# Fitting an antibody to an acidic, aromatic helical surface

A surface that mixes carboxylates with exposed aromatic rings poses a chemical problem. The rings offer nonpolar area to bury, but covering them can also strip water from the neighboring acids, which then need other polar partners. Such a site, mostly helical and bordered by loops, was presented here by a carboxymuconolactone decarboxylase family protein from the Vibrio harveyi group.

Target sequence: MKEFGSLSERQRELISLNVANYNQCHYCVSGHTFSAKRIGLTLEECSDAQRGIAEDSGEQAMLFLSRTILERKGNISQDDIELAFYNGLTENQIIQVCAWTALNTFSNWVNNITKPKIDFPKIDII

Starting antibody Fv: VH: EVQLVESGGGLIQPGGSLRLSCAASGLLFSFYPMSWVRQAPGKGLEWVSVIWGSGKAYYADSVKGRFTISRDNSKNTLYLQMNSLRAEDTAVYYCARQQRNDSSWGQGTLVTVSS VL: DIQMTQSPSSLSASVGDRVTITCQASQDIGNNLNWYQQKPGKAPKLLIYDVSKLHTGVPSRFSGSGSGTDFTFTISSLQPEDIATYYCQQHDMYSSTFGQGTRLEIK

Predicted structure:
Amino acid sequence: MKEFGSLSERQRELISLNVANYNQCHYCVSGHTFSAKRIGLTLEECSDAQRGIAEDSGEQAMLFLSRTILERKGNISQDDIELAFYNGLTENQIIQVCAWTALNTFSNWVNNITKPKIDFPKIDII
Amino acid sequence: EVQLVESGGGLIQPGGSLRLSCAASGLLFSFYPMSWVRQAPGKGLEWVSVIWGSGKAYYADSVKGRFTISRDNSKNTLYLQMNSLRAEDTAVYYCARQQRNDSSWGQGTLVTVSS
Amino acid sequence: DIQMTQSPSSLSASVGDRVTITCQASQDIGNNLNWYQQKPGKAPKLLIYDVSKLHTGVPSRFSGSGSGTDFTFTISSLQPEDIATYYCQQHDMYSSTFGQGTRLEIK
């Protein structure tokens, strides 16, 4: 928990949904939607997060950064970093977005390999 | 804590040149767009210029071609080179971090352009 | 450059009054609008960002609304410490433009 203390539980779930969508993890999309709803996110917010969309400008910047990290394989530009700072992310938050993106990617790959039974409500990848 | 300290202001004749500096601390300077904002005595705020850590710079129309913003990321210092100064450039010049949701400003340095 | 037109240029009000200041952009700026407070001899202080979001530590009597080209700043119950000049600011990653300011005094 303290390792990711610069990201709220809500912010972590939004990123997890975005990453699960990017990595096409059916189990992860369903699981993270289930977890996100438990902490008060709406189905619309979860759908939007899969698309990389959030209403709050700081959360939008987190999703964009996470997707850019994935697309660029971590080789993000100076301009990408400055955009994150311009939109109000802190240094700690940027590092934790990167770390949370990597952790979820690992989890997505394991689940794509092992194909566990989906034991929560099934949610489509968007 | 972010601290921004401007220096280099003073009295200069019209047509002259002056270089302002801003020393920054308490932030990862190279990752923040930095700007200059000025305020003529008794008047409102006027944005002057911004420079990104990459070196990309943008200017208000009123100063294009006369002012050059620059930065030295190794020294955490922002600069404004002001050439061909006019009486209407007389103002307090603030160094600021250009950011959507936060406000970090220096104390300002006065530039007076007068015969 | 985007033009920001702020109204009124000055006003006087009594403690406890509701105060309203408006700002009009020359083109649609979406929600890219901030409000600043400046007291004499001090650097400006951010009050409201992205139209309606209160900056950390800003009292709830301050609020903002609007979108597109028309924006409103409100003090719900004026306090003596609110004597200042208020500015709207259009912002983006490439530029910024301030309104001309509204000087607020207590009657």

All structures and outcomes came from computation, and none was measured at the bench. The prefixes H: and L: mark the antibody's heavy and light chains, and unprefixed residues belong to the target. Numbering runs sequentially along each chain, not by an antibody convention.

In the starting model, CDR-H1 lay against Q78, I81, F85 and E91, while CDR-H2 met D79, E82 and L83. CDR-H3 and CDR-L3 converged on Y86, and CDR-L2 reached D56 and S57. Each trial was made on, and compared with, the best design up to that point, called the current lead.

## Trial 1: H:F31R

The replacement H:F31R in CDR-H1 raised predicted affinity and was carried forward. Phenylalanine had packed against Q78, I81 and F85, and arginine kept the contacts with I81 and F85. Elsewhere, H:P33 and L:M93 came to rest against E82, while H:S54 lost its backbone hydrogen bond to that residue.

Arginine can pack with its aliphatic stem while leaving its charged tip in water. That combination may have suited a nonpolar patch surrounded by acids, although the arginine formed no salt bridge in this model.

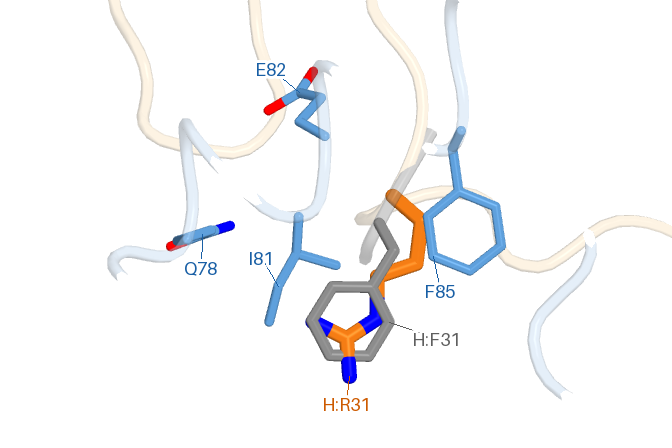
H:F31R is shown near Q78, I81, E82 and F85, with the old side chain gray, the new one orange and the target residues blue. These views use one predicted model apiece and draw its polar contacts as dashes; the text follows the consensus of the predictions, so the two can differ.

## Trial 2: H:R100H

With H:R100H in CDR-H3, the modelled interaction became much weaker, and the current lead was kept. Arginine had packed against S57 and Y86 and hydrogen-bonded to N87, while its backbone paired with the backbone of Y86. The histidine variant could not be placed reliably on the target, so its contacts were unknown. A rigid imidazole close to the main chain may have fitted this spot poorly.

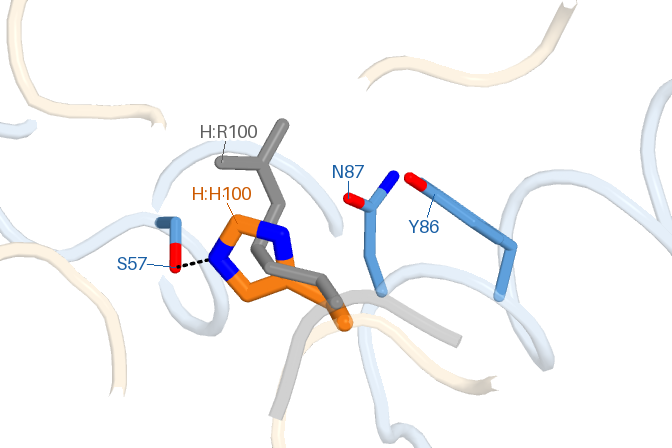
H:R100H is shown with S57, Y86 and N87.

## Trial 3: H:Y32L

Replacing H:Y32 of CDR-H1 with leucine sharply lowered predicted affinity, and the change was discarded. Tyrosine had packed against F85, whereas leucine made no consistent contact with the target. Packing of H:R31 on I81, H:P33 on E82 and H:W52 on D79 also disappeared.

New contacts, including a salt bridge from H:R31 to E91, did not compensate. The wider rearrangement suggested that the tyrosine ring helped seat the loop as well as covering F85.

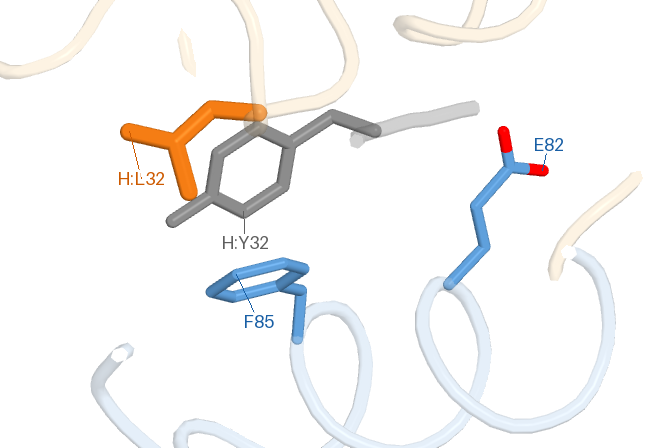
H:Y32L is shown with E82 and F85.

## Trial 4: L:D92T

L:D92T in CDR-L3 strengthened the modelled interaction and became part of the current lead. Both aspartate and threonine hydrogen-bonded to Y86 through their backbone, so the contacts did not explain the gain. One possibility was electrostatic: threonine remained polar but removed a negative charge facing an acidic target.

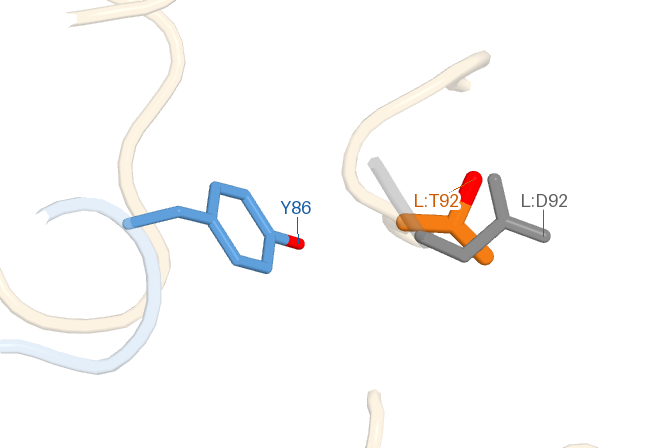
L:D92T is shown beside Y86.

## Trial 5: H:S54D

Predicted affinity fell steeply with H:S54D in CDR-H2, which was not retained. The serine had hydrogen-bonded to D79, and the aspartate variant gave no trustworthy binding arrangement. A hydroxyl can donate a hydrogen bond to a carboxylate, but an ionized aspartate cannot. The replacement probably turned an attraction into a repulsion between like charges.

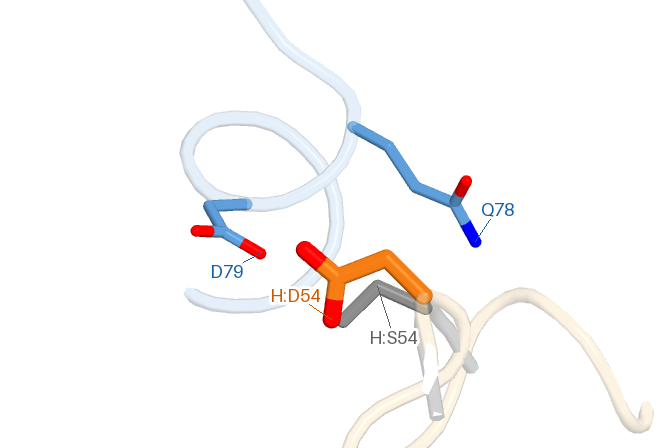
H:S54D is shown with Q78 and D79.

## Trial 6: H:R100H

H:R100H, now tested alongside L:T92, made the modelled interaction far weaker and was again rejected. The arginine in this background had its earlier contacts and also packed against N87. With histidine, the position of the antibody once more remained uncertain. The repeated result suggested a local difficulty with histidine that the light-chain change did not relieve.

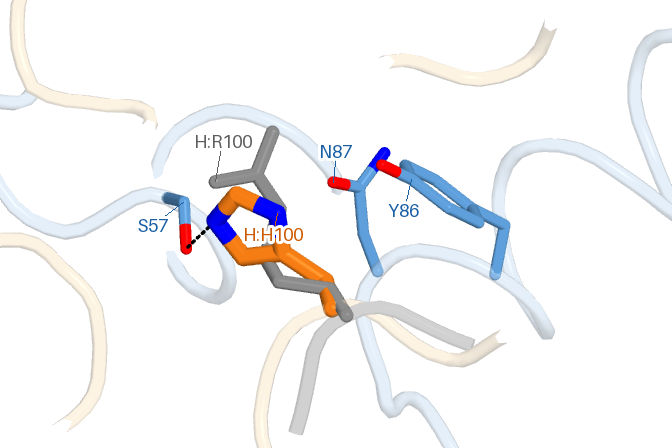
The histidine replacement of H:R100 is shown near S57, Y86 and N87.

## Trial 7: H:Q98M

The CDR-H3 replacement H:Q98M caused a large drop in predicted affinity, leaving the current lead unchanged. Glutamine and methionine each only grazed Y86, so direct contact offered little explanation.

The differences lay elsewhere. H:R100 lost its hydrogen bond to N87 and gained one to S57, H:R31 left I81 and formed a salt bridge with E91, and H:W52 packed against Y86. The glutamine amide may have supported the shape of CDR-H3 through polar interactions that methionine could not supply.

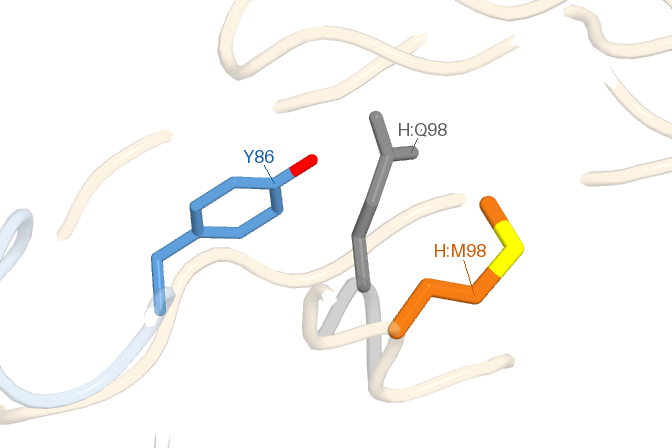
H:Q98M is shown with Y86.

## Trial 8: H:P33N

When H:P33 in CDR-H1 became asparagine, the modelled interaction weakened greatly, and proline was kept. Proline had packed against E82, but asparagine only brushed E82 and Y86. H:Y32 lost F85, H:R31 lost I81, and H:G53 lost its backbone hydrogen bond to E82.

H:R31 instead engaged E91, and L:K53 hydrogen-bonded to the backbone of E55. Because proline restricts backbone rotation, it plausibly held its neighbors in position against the helix.

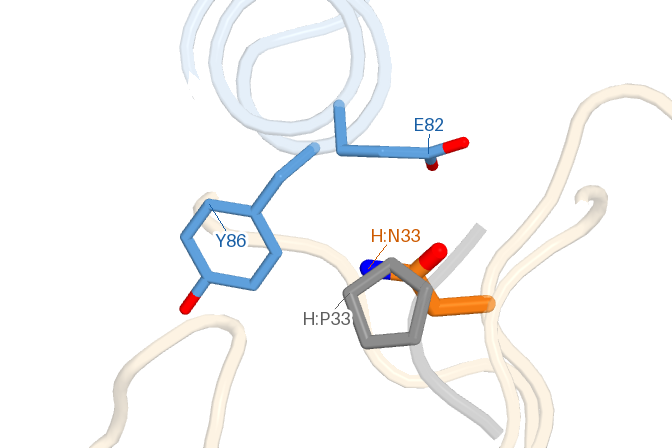
H:P33N is shown with E82 and Y86.

## Trial 9: H:S30R

H:S30R in CDR-H1 left predicted affinity essentially unchanged and was not adopted. In the current lead, serine made only marginal contact with Q78 and E82, and arginine made similarly faint contact with E82. Adding positive charge near an acidic surface was evidently not enough, perhaps because this side chain stayed largely in water.

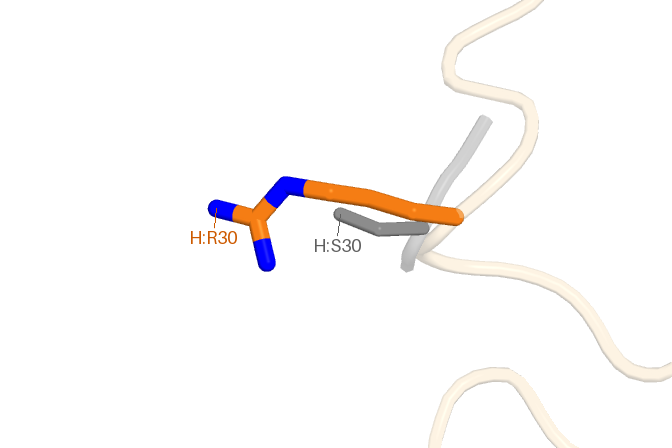
H:S30R is shown without target residues, since none lay close enough to be drawn.

## Trial 10: H:R100K

Lysine in place of H:R100 lowered predicted affinity, so arginine remained. Lysine preserved the backbone pairing and packing with Y86, but lost the packing on S57 and all contact with N87. Added contacts to Y86 from L:H91 and L:M93 did not make up the difference.

Since both side chains were positive, charge alone could not account for the preference. The fit against neighboring residues such as N87 probably mattered more.

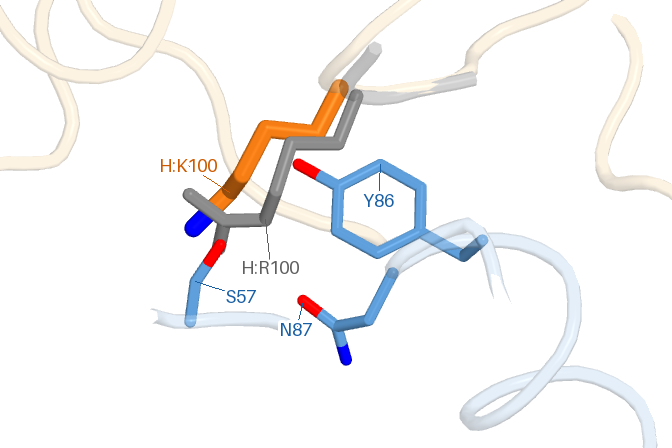
H:R100K is shown with S57, Y86 and N87.

## Trial 11: L:H91Q and L:Y94D

Together, the CDR-L3 replacements L:H91Q and L:Y94D raised predicted affinity, and both entered the current lead. Histidine had hydrogen-bonded to Y86, and glutamine kept that interaction while adding a hydrogen bond through its backbone. Neither tyrosine nor aspartate at L:94 made steady contact with the target. In CDR-H3, H:R100 gained a hydrogen bond to S57, and H:Q99 lost one to the backbone of F85.

The flexible glutamine may have let the loop settle more closely around Y86. An indirect effect of L:D94 was also possible, however, and neither replacement could be credited alone.

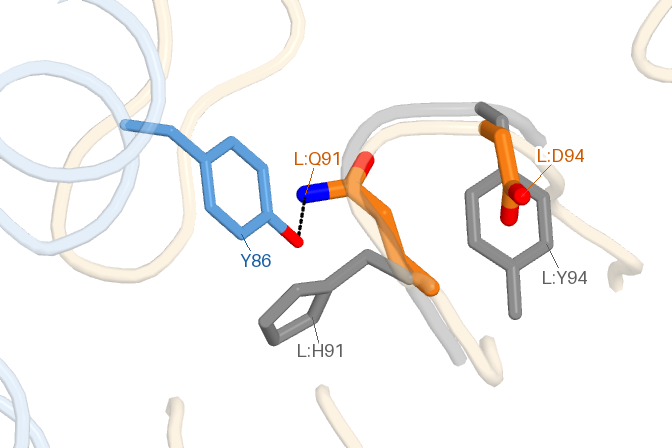
L:H91Q and L:Y94D are shown with Y86.

## Trial 12: H:Y32L

On the updated lead, H:Y32L weakened the modelled interaction and was set aside. This time leucine retained packing against F85, and H:Q99 recovered its hydrogen bond to the F85 backbone. The penalty was smaller than in trial 3, consistent with a less disturbed interface. Tyrosine was nevertheless preferred in both backgrounds, probably because its broad ring fitted here better than a branched aliphatic group.

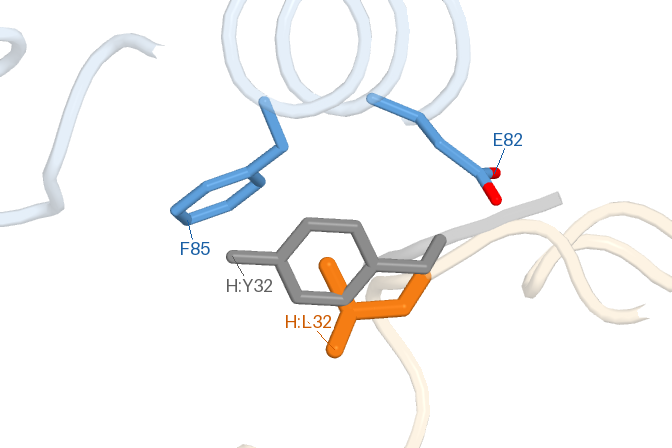
The leucine replacement of H:Y32 is shown near E82 and F85.

## Trial 13: H:R100V

Predicted affinity held roughly steady with H:R100V, and the current lead stayed as it was. Valine lost arginine's hydrogen bonds to S57 and N87, along with the packing on S57. It kept the backbone pairing with Y86 and packed against both Y86 and N87.

Neither a long side chain nor a positive charge therefore appeared essential in this background. Arginine and valine shared contact with N87, which lysine had lacked, and this may explain their similar performance. The comparison was imperfect because lysine and histidine had been tested on earlier leads.

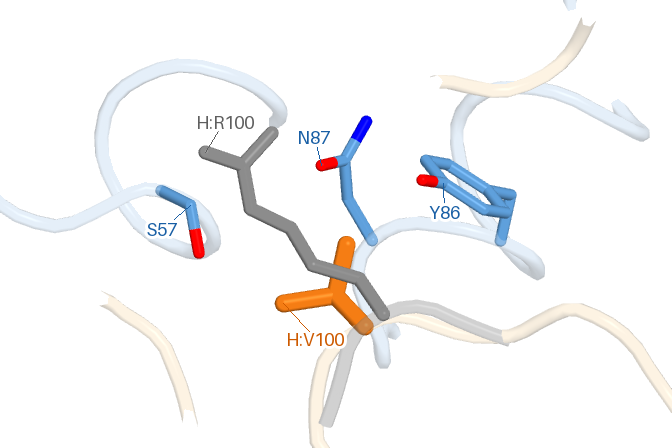
H:R100V is shown with S57, Y86 and N87.

## Trial 14: H:R31V and L:D50H

Combining H:R31V in CDR-H1 with L:D50H in CDR-L2 made the modelled interaction much weaker, and neither was kept. Valine still packed against F85 but no longer reached I81. Histidine lost the aspartate's hydrogen bond to S57 and only skimmed E55.

CDR-H2 also shifted: H:W52 and H:S54 gave up D79 and contacted E82, with H:W52 additionally meeting Y86. H:P33 lost its packing on E82. Either replacement, or both, could have caused the decline.

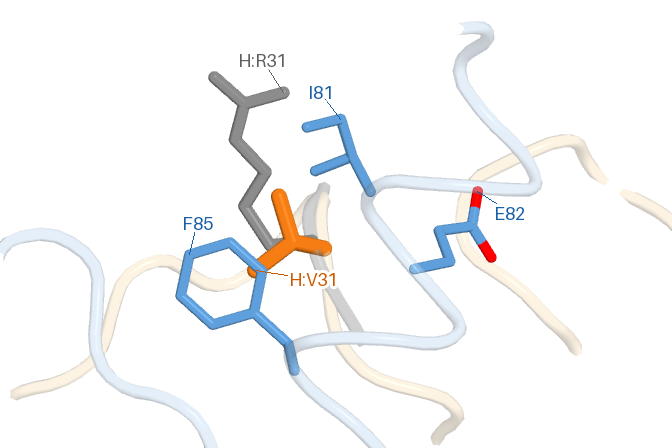
H:R31V is shown with I81, E82 and F85.

## The resulting design

The best design was the lead established in trial 11, carrying H:F31R, L:H91Q, L:D92T and L:Y94D. Its predicted affinity was far higher than that of the starting antibody, and its interface was modelled with confidence.

Final sequence: VH: EVQLVESGGGLIQPGGSLRLSCAASGLLFSRYPMSWVRQAPGKGLEWVSVIWGSGKAYYADSVKGRFTISRDNSKNTLYLQMNSLRAEDTAVYYCARQQRNDSSWGQGTLVTVSS VL: DIQMTQSPSSLSASVGDRVTITCQASQDIGNNLNWYQQKPGKAPKLLIYDVSKLHTGVPSRFSGSGSGTDFTFTISSLQPEDIATYYCQQQTMDSSTFGQGTRLEIK

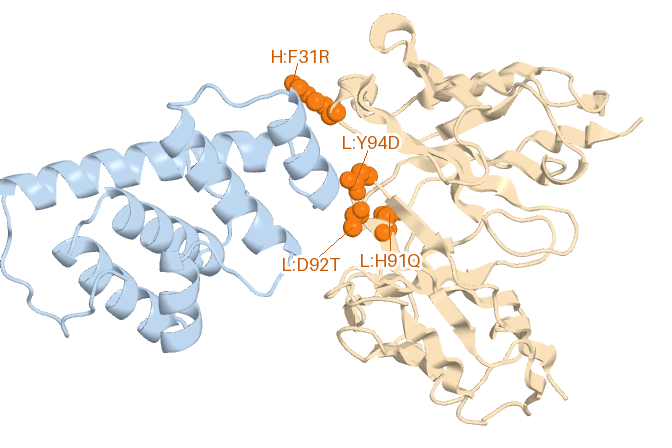
The whole final complex is shown with the target pale blue, the antibody pale orange and the side chains that differ from the start as orange spheres.

## What this target wants from a binder

The predictions favored close coverage of F85 and Y86. H:L28, H:R31 and H:Y32 covered F85, with an aromatic ring preferred at H:32 and arginine at H:31 also reaching I81. Proline at H:33 appeared to support this arrangement. Y86 was held by backbone hydrogen bonds from H:100, L:91 and L:92, with packing from H:100 and L:M93. Arginine or valine suited H:100, and neutral threonine suited L:92. Glutamine at L:91 was favored in combination with L:D94.

Around this center, the favored design placed a small hydrogen-bond donor, H:S54, beside D79, where H:W52 also packed. The H:G53 backbone bonded to E82, L:D50 bonded to S57, and L:K53 formed a salt bridge with D56.

The predictions argued against an acid facing D79, histidine or lysine at H:100, leucine at H:32, asparagine at H:33, methionine at the barely contacting H:Q98, and the pairing of H:V31 with L:H50. Positive charge was no general remedy, since it added nothing at H:30, and a salt bridge from H:R31 to E91 appeared only in variants with much lower predicted affinity. Charged groups were best judged by whether they preserved the fit along the target helix.